# Mutating a nanobody against a Kocuria MoaD/ThiS family protein

Target, a MoaD/ThiS family protein from Kocuria: MTVHYFAAAKAARGVETEELDISDLGNGSPTTLADVLAHLGSAHTEGRASGKTLTEVFARCTFLVDGTSSRREDAVPSTGRLDIMPPFAGG

Starting nanobody, numbered sequentially rather than by an antibody scheme: QVKLEESGGGSVQAGGSLRLSCAASGHTYIAPWMGWFRQVPGKEREGVARIYADDGFTWYADSVRDRFTISQDNAKNTVYLQMNSLKLEDTAIYYCTLRVGPSPTPYKYKNVWGQGTQVTVSS

In silico complex, binder last:
Amino acid sequence: MTVHYFAAAKAARGVETEELDISDLGNGSPTTLADVLAHLGSAHTEGRASGKTLTEVFARCTFLVDGTSSRREDAVPSTGRLDIMPPFAGG
Amino acid sequence: QVKLEESGGGSVQAGGSLRLSCAASGHTYIAPWMGWFRQVPGKEREGVARIYADDGFTWYADSVRDRFTISQDNAKNTVYLQMNSLKLEDTAIYYCTLRVGPSPTPYKYKNVWGQGTQVTVSS
């Protein structure tokens, strides 16, 4: 699947987009959004531009899977798009 | 090498409770989550519960939601599965598992499994 990082998430990760193979993140059960976020947060601890880790930024984000708001417990497809959207600053 | 040691299985009447424990030992590791799977002989293994190490988020299969609770101890080397209101269909071999990797780039994670502990629920 393709991951798209916005705003503070993009700053924390250091890229705007990346391809991610999620096929084994669920350890034999369907991969959930929580599995994806835990993987990304554990794999990318060094890209803090704003002084926050990626995991810390995720705590306040909205997540869209193929344009639909998704929760951490929801299964995610192996193909498609994940948008990681933090709230905007200044508000 | 990470090793998982499960305990707490056994026999219980329907409506009863059991608490499973899984102690992780070995070298320093990065584990984004730890969890429990179960398998009825002749059927596919299914996920039961997970706890995510960095934010404490928990996930449960629909069949066990509100009856089972996963937790970690203060050392975070042990996870527990509190199983309440047990049903006949909860009878299975329960496996502790975690995901561990020697390197996050490229994705070289692998899954580690315990030996399994039998849970038997009778009427």
């Amino acid at each position: 699947m393709t991951v798209h990082y916005f705003a503070a998430a993009k700053a924390a990760r250091g890229v705007e987009t990346e391809e991610l193979d999620i096929s084994d993140l669920g350890n034999g059960s369907p991969t959930t959004l929580a599995d994806v976020l835990a993987h990304l947060g554990s794999a990318h601890t060094e890209g803090r531009a704003s002084g926050k880790t990626l995991t810390e930024v995720f705590a306040r984000c909205t997540f869209l899977v193929d344009g639909t708001s998704s929760r951490r417990e929801d299964a995610v497809p192996s193909t498609g798009r994940l948008d990681i959207m933090p709230p905007f600053a200044g508000g | 090498q990470v090793k998982l040691e499960e305990s707490g299985g056994g026999s219980v009447q329907a409506g009863g409770s059991l608490r499973l424990s899984c102690a992780a030992s070995g070298h320093t590791y990065i584990a984004p989550w730890m969890g429990w799977f179960r398998q009825v002989p002749g059927k596919e293994r299914e996920g039961v519960a997970r706890i995510y190490a960095d934010d404490g988020f928990t996930w449960y299969a629909d069949s066990v939601r509100d009856r089972f609770t996963i937790s970690q101890d203060n050392a975070k080397n042990t996870v527990y599965l509190q199983m309440n209101s047990l049903k006949l269909e909860d009878t299975a071999i329960y496996y502790c598992t975690l995901r561990v990797g020697p390197s996050p780039t490229p994705y070289k994670y692998k899954n580690v499994w315990g030996q399994g502990t039998q849970v038997t629920v009778s009427s």

All structures and binding effects were computed, not measured.

## CDR2 and its neighbouring loops

Step 1 made Trp33Val + Arg50Pro in the starting nanobody, and predicted affinity was lower. Trp33 had rested against target Asn27, while Arg50 had formed a salt bridge with target Asp35 and a hydrogen bond to the backbone of target Gly26. The variant could not be placed reliably. Valine offers less surface, and proline lacks arginine's charge and can distort a strand, so either mutation could have been responsible.

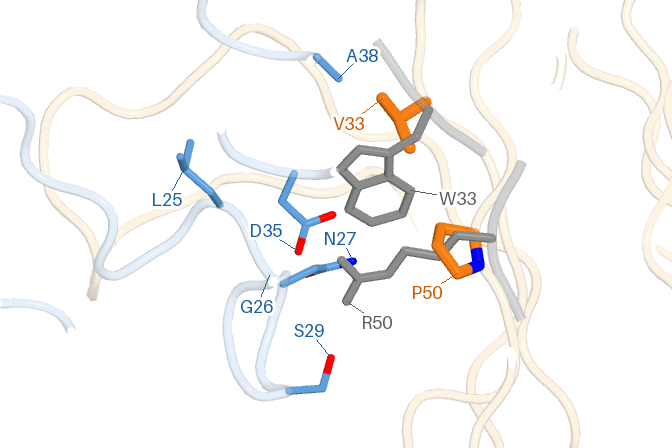
Trp33Val + Arg50Pro laid onto the earlier pose, with old side chains gray, new ones orange and target residues, including Gly26, Asn27 and Asp35, blue. Here and below, any dashes link polar atoms that lie close in one sampled model; the text follows the consensus of the predictions, so the two can differ.

Step 2, Phe57Leu + Tyr107Arg, came out behind the starting design in the prediction. Phe57 had lain against target Ala34 and Arg72, whereas Tyr107 in CDR3 had no steady partner. No trustworthy complex emerged, leaving the loss of the aromatic face at position 57 a plausible but unproven cause.

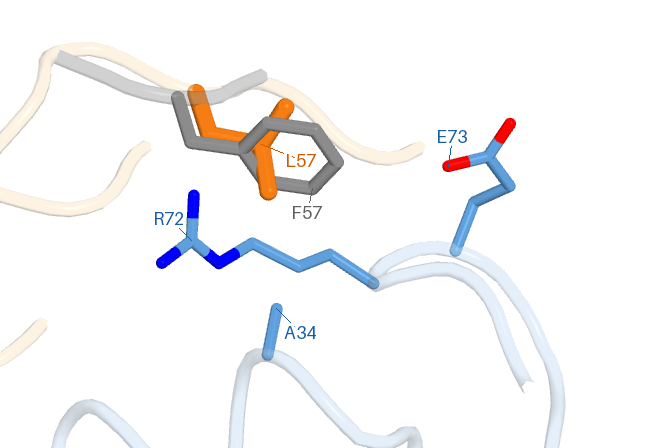
Phe57Leu beside target Ala34, Arg72 and Glu73.

In step 3, Tyr52Phe + Asp54Glu was predicted to be neutral and was not kept. Phe52 still covered target Ala34, Asp35 and Ala38 but lacked the hydroxyl that had bonded to Asp35. The longer Glu54 stayed against target Thr55 and added a hydrogen bond to it. The loss and gain may have cancelled, or both may have mattered little.

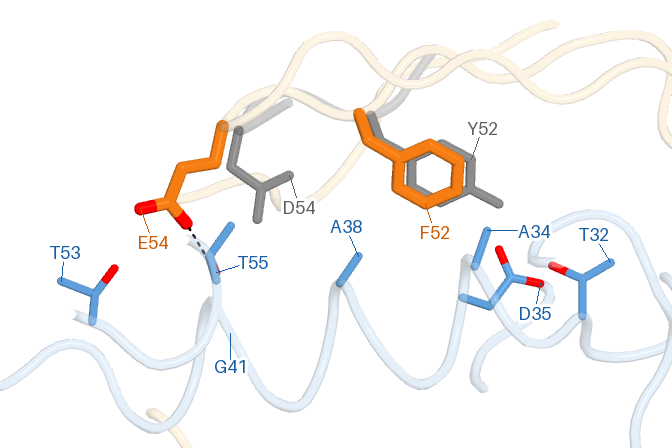
Tyr52Phe + Asp54Glu with target Ala34, Asp35, Ala38 and Thr55.

Phe57Tyr + Tyr109Thr, step 4, was predicted to be deleterious. Tyr109 in CDR3 had leaned on target His39 and hydrogen-bonded to target Ser42, a reach that threonine probably could not match. Tyr57 added a hydroxyl to the ring that had met target Ala34 and Arg72. The variant's placement was uncertain, and the effects could not be separated.

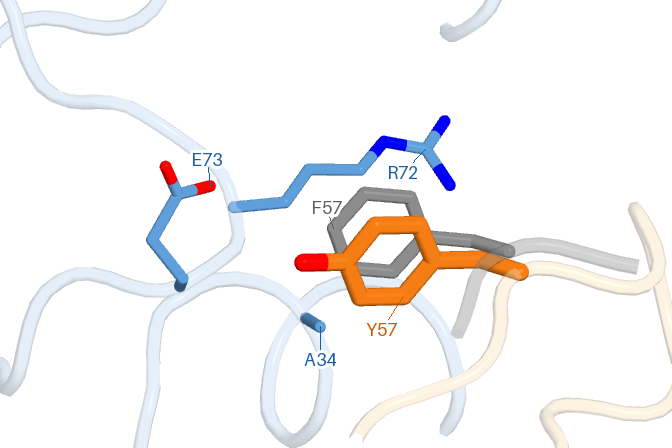
Phe57Tyr near target Ala34, Arg72 and Glu73.

Step 5 tested Tyr107Met alone and left predicted affinity about the same. Neither side chain made a lasting contact with the target, which may explain the tolerance. The starting nanobody remained the best design so far.

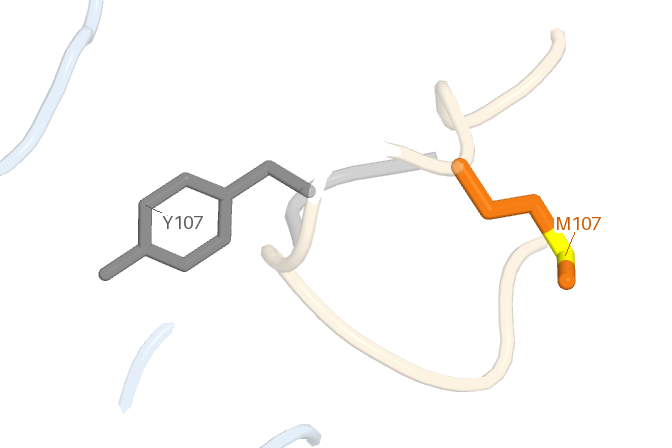
Tyr107Met, with the old binder laid onto the new pose and no target residue close enough to draw.

With Asp54Tyr + Phe57Tyr in step 6, predicted affinity fell. The original residues had touched target Thr55 and target Ala34 and Arg72, respectively, and the variant had no dependable binding geometry. Phe57Tyr had now appeared in two deleterious pairs, hinting that its hydroxyl was unwelcome, although the accompanying mutations could also explain both results.

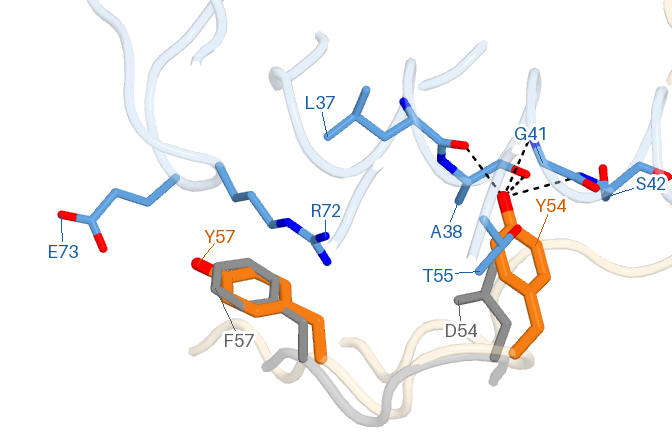
Asp54Tyr + Phe57Tyr with target Ala38, Thr55 and Arg72.

Step 7, Asp55Met in CDR2, was predicted to be beneficial. Asp55 had formed a salt bridge with target Arg72; methionine instead settled against Ala34, Leu37 and Ala38 on a target helix. Binder Asp54 also loosened its contact with target Thr55. Covering this nonpolar patch with a flexible hydrophobic side chain was apparently worth more than the charge pair. The Met55 variant became the best design so far.

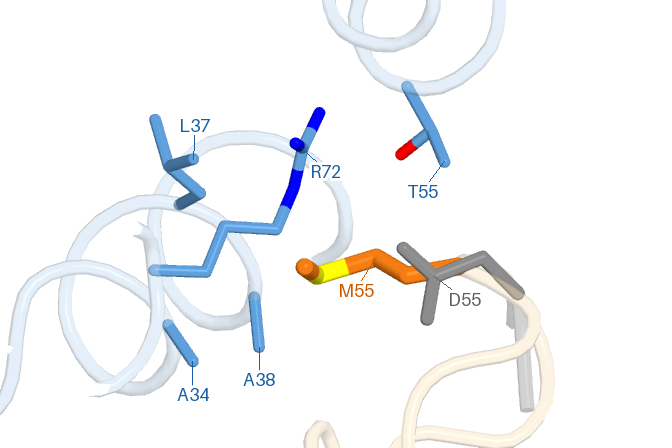
Asp55Met among target Ala34, Leu37, Ala38 and Arg72.

## CDR3 and CDR1

Step 8 added Arg99Leu to that design and came out level in the prediction. Leucine gave up the salt bridge to target Asp24, kept contact with target Leu25 and reached target Asn27. Binder Trp33 and Tyr52 gained hydrogen bonds to target Asp35 and Thr32, respectively, while binder Pro32 and Asn111 lost contacts. These shifts may have balanced out, and Arg99 was retained.

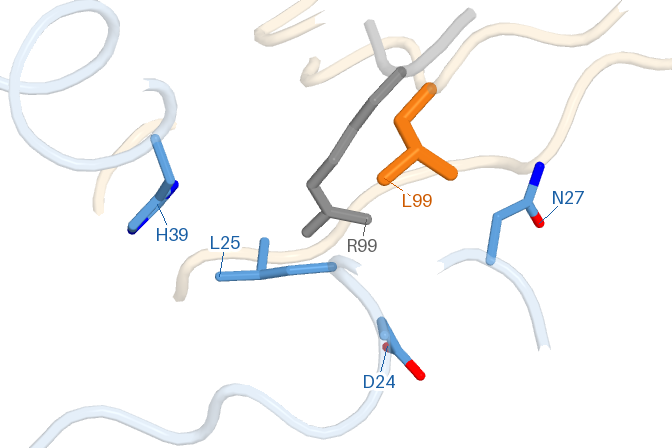
Arg99Leu with target Asp24, Leu25 and Asn27.

Predicted affinity for step 9, Ile30Arg + Tyr107Met, was higher. Ile30 in CDR1 had only grazed target Ser42, and neither new residue held a steady target contact, so the contacts did not explain the gain. Tyr107Met alone had been neutral, which pointed toward Arg30, though that test used an earlier background. Both mutations were carried forward with Met55.

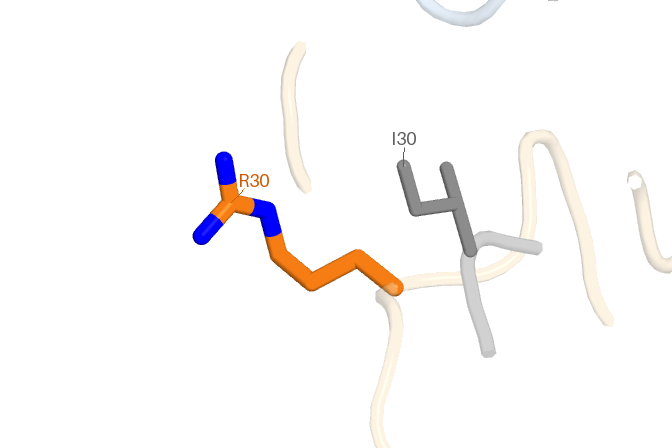
Ile30Arg, with the old binder laid onto the new pose and no target residue within drawing range.

Step 10, Pro32Asn + Asn111Asp, came out far behind the best design so far in the prediction. Pro32 had nestled against target Ala38 and Ser42, whereas Asn32 only hydrogen-bonded to Ser42. Asp111 kept a bond to target Asn27 but lost the one to the backbone of target Asp24, perhaps because aspartate lacks asparagine's amide donor. Binder Tyr109 also traded its bonds to target Ser42 and Ala43 for one to His39. Either mutation could have driven the decline.

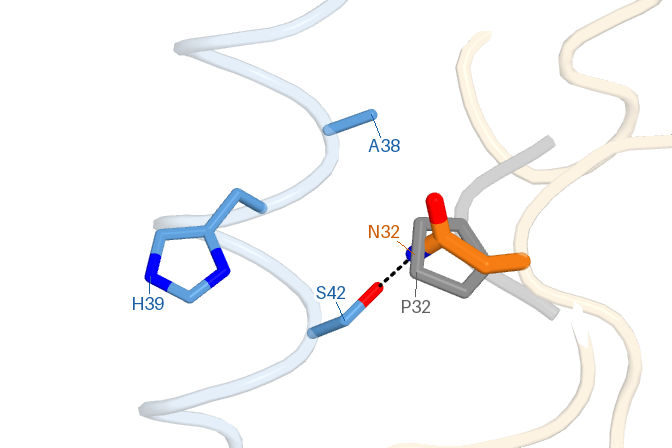
Pro32Asn facing target Ala38, His39 and Ser42.

## CDR2 around target Asp35 and Thr55

Arg50Lys + Phe57Glu lowered predicted affinity in step 11. Lys50 preserved the salt bridge with target Asp35 but not the bonds that arginine's branched head had made to the target backbone at Leu25 and Gly26. Glu57 paired with target Arg72 but left Ala34, and binder Met55 moved from its helical patch to target Ala59. The new charge pair apparently could not repay the lost backbone bonds and nonpolar contact.

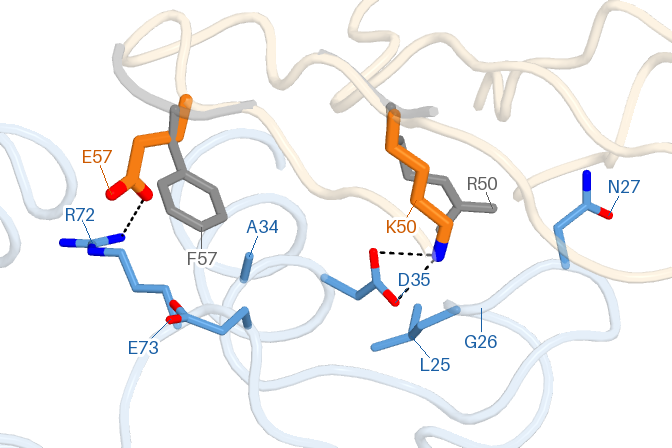
Arg50Lys + Phe57Glu with target Leu25, Gly26, Asp35 and Arg72.

Step 12, Asp54His, was predicted to be neutral and was not adopted. Histidine, like aspartate, merely brushed target Thr55, suggesting that a negative charge was not required here.

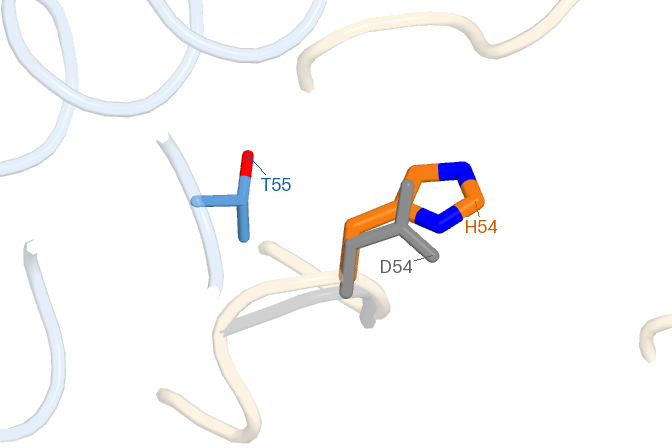
Asp54His next to target Thr55.

At the same position, Asp54Leu in step 13 was predicted to be deleterious. Leucine made only glancing contact with target Ser42 and Thr55. Meanwhile, binder Pro32 lost touch with target Ser42, and binder Tyr109 lost its bonds to that serine and the target's Ala43 backbone. Since histidine was tolerated, as was glutamate in a pair, a polar residue here may have helped preserve the surrounding fit.

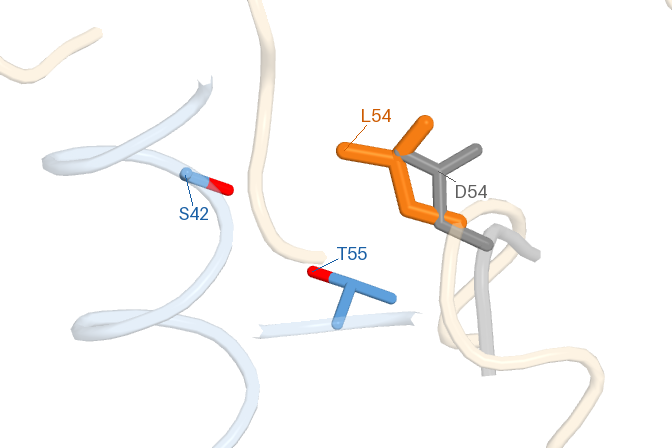
Asp54Leu near target Ser42 and Thr55.

Step 14 introduced Tyr52Trp, and predicted affinity was much lower. Tyrosine had fitted over target Ala34, Asp35 and Ala38 while hydrogen-bonding to Asp35. With tryptophan, no convincing arrangement of the complex was found. Its larger ring was probably too bulky for this spot on the helix, since removing the hydroxyl had been tolerated in step 3.

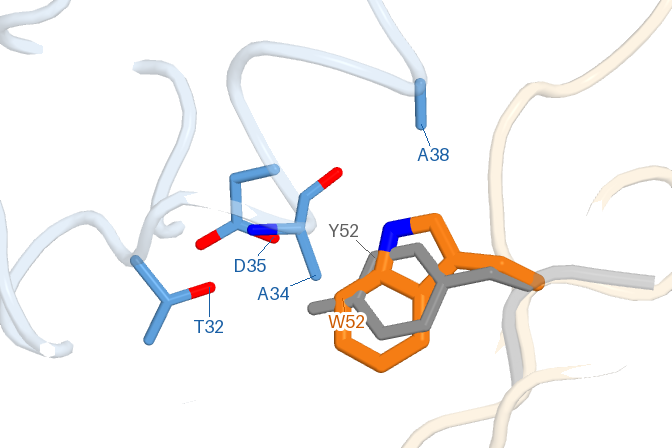
Tyr52Trp with target Thr32, Ala34, Asp35 and Ala38.

Tyr52Phe + Asn111His, step 15, came out behind in the prediction. His111 reproduced asparagine's contacts with target Asp24 and Asn27, and Phe52 stayed on the helix without the bond to target Asp35. Binder Tyr109 again lost its bonds to target Ser42 and Ala43. The missing hydrogen bonds may account for the result, but neither mutation was tested alone.

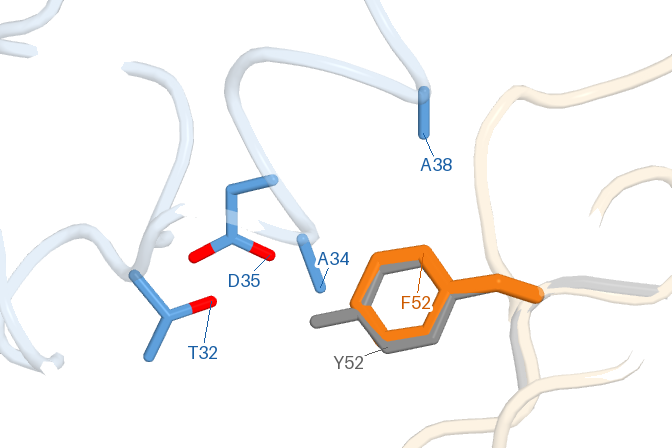
Tyr52Phe beside target Thr32, Ala34, Asp35 and Ala38.

## The loops around target Ala38 and Ser42

Step 16, Pro32Gln + Tyr52Thr, was predicted to be strongly deleterious. Gln32 touched target His39 instead of Ala38 and Ser42, and the small Thr52 reached target Ala34 and Ala38 but no longer Asp35. Despite new contacts elsewhere, binder Met55 lost its hold on target Ala34, Leu37 and Ala38. Together, the mutations seemed to disturb how the nanobody sat along the helix.

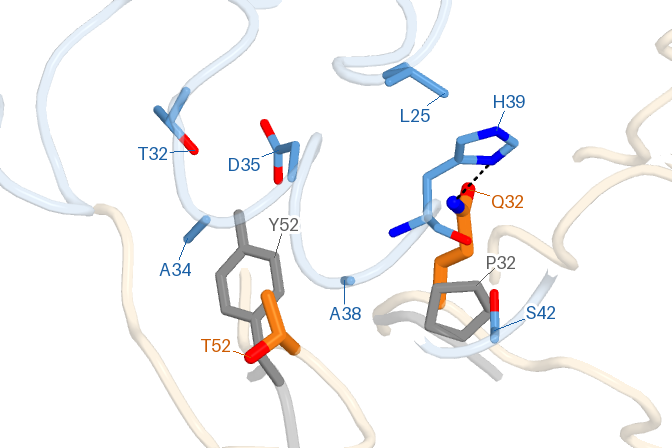
Pro32Gln + Tyr52Thr with target Ala34, Asp35, Ala38, His39 and Ser42.

In step 17, Pro32His + Trp33Tyr gave far lower predicted affinity. His32 met target Ala38 and His39 but not Ser42, and Tyr33 replaced tryptophan's packing against target Asn27 with a hydrogen bond. Binder Met55 lost target Ala34, and binder Tyr109 lost its bond to target Ser42. Every variant lacking Pro32 had fallen far behind, suggesting a role for its compact, rigid ring, although each carried a second mutation.

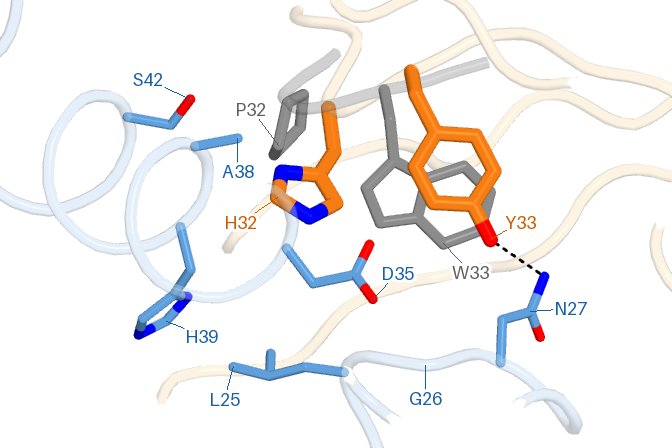
Pro32His + Trp33Tyr near target Asn27, Ala38, His39 and Ser42.

Step 18 added Ala53Ser + Gly101Leu to the best design so far, still that of step 9, and came out ahead in the prediction. Neither position, in CDR2 and CDR3 respectively, steadily touched the target before or after. However, binder Arg30 gained hydrogen bonds to target Thr45 and the backbone of target Ser42. The benefit may therefore have been indirect, through loop shape or flexibility, and could not be assigned to either mutation. Both were kept.

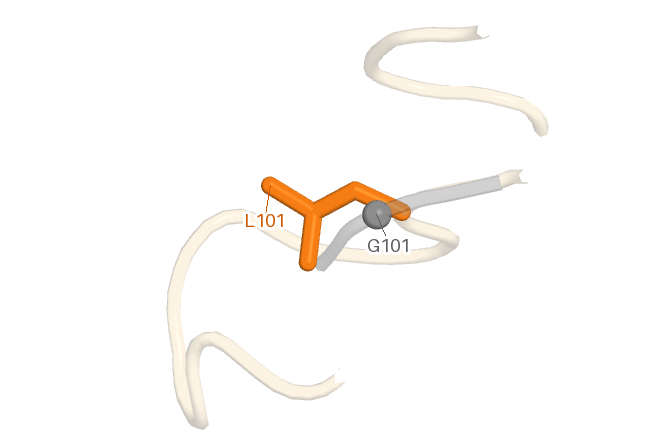
Gly101Leu, with no target residue near enough to be drawn.

## The whole interface

The best design overall carried Ile30Arg + Ala53Ser + Asp55Met + Gly101Leu + Tyr107Met. Its predicted affinity was far higher than that of the starting nanobody, and its interface was modelled with confidence.

Final sequence: QVKLEESGGGSVQAGGSLRLSCAASGHTYRAPWMGWFRQVPGKEREGVARIYSDMGFTWYADSVRDRFTISQDNAKNTVYLQMNSLKLEDTAIYYCTLRVLPSPTPMKYKNVWGQGTQVTVSS

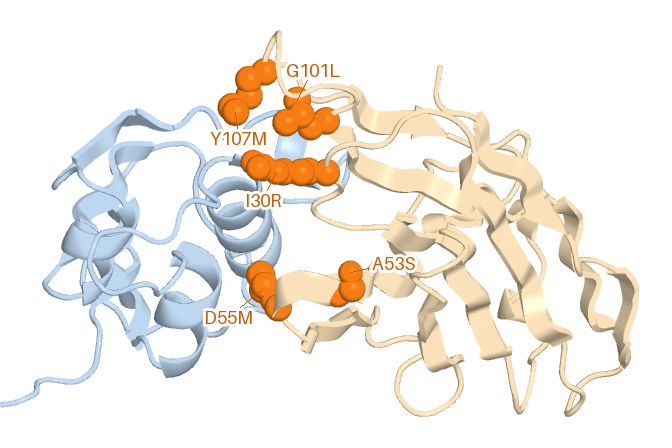
The final complex, with the target pale blue, the binder pale orange and side chains that differ from the start as orange spheres.

The predictions favored a binder that closely covered the target helix around Ala34, Leu37 and Ala38. On the binder, that meant hydrophobic methionine at 55, the only gain isolated to a single mutation, alongside compact Pro32 and aromatic Tyr52 and Phe57. Support for Pro32 and Phe57 came only from paired mutations.

Polar contacts surrounded this patch. Binder Arg50 linked target Asp35 and the Gly26 backbone, binder Tyr109 and Arg30 bonded to the target around Ser42, and binder Asn111 bonded to target Asp24 and Asn27. The binder's Trp33, Phe37 and Trp113 supplied aromatic surfaces against that same Asn27. Binder positions 99 and 107 accepted leucine and methionine, respectively, and position 54 tolerated polar replacements.

The predictions argued against tryptophan at binder position 52, leucine at 54, and combinations that replaced Arg50, pulled Met55 off its patch or broke Tyr109's bond to target Ser42. They favored keeping nonpolar contact with the helix over trading it for a salt bridge to target Arg72.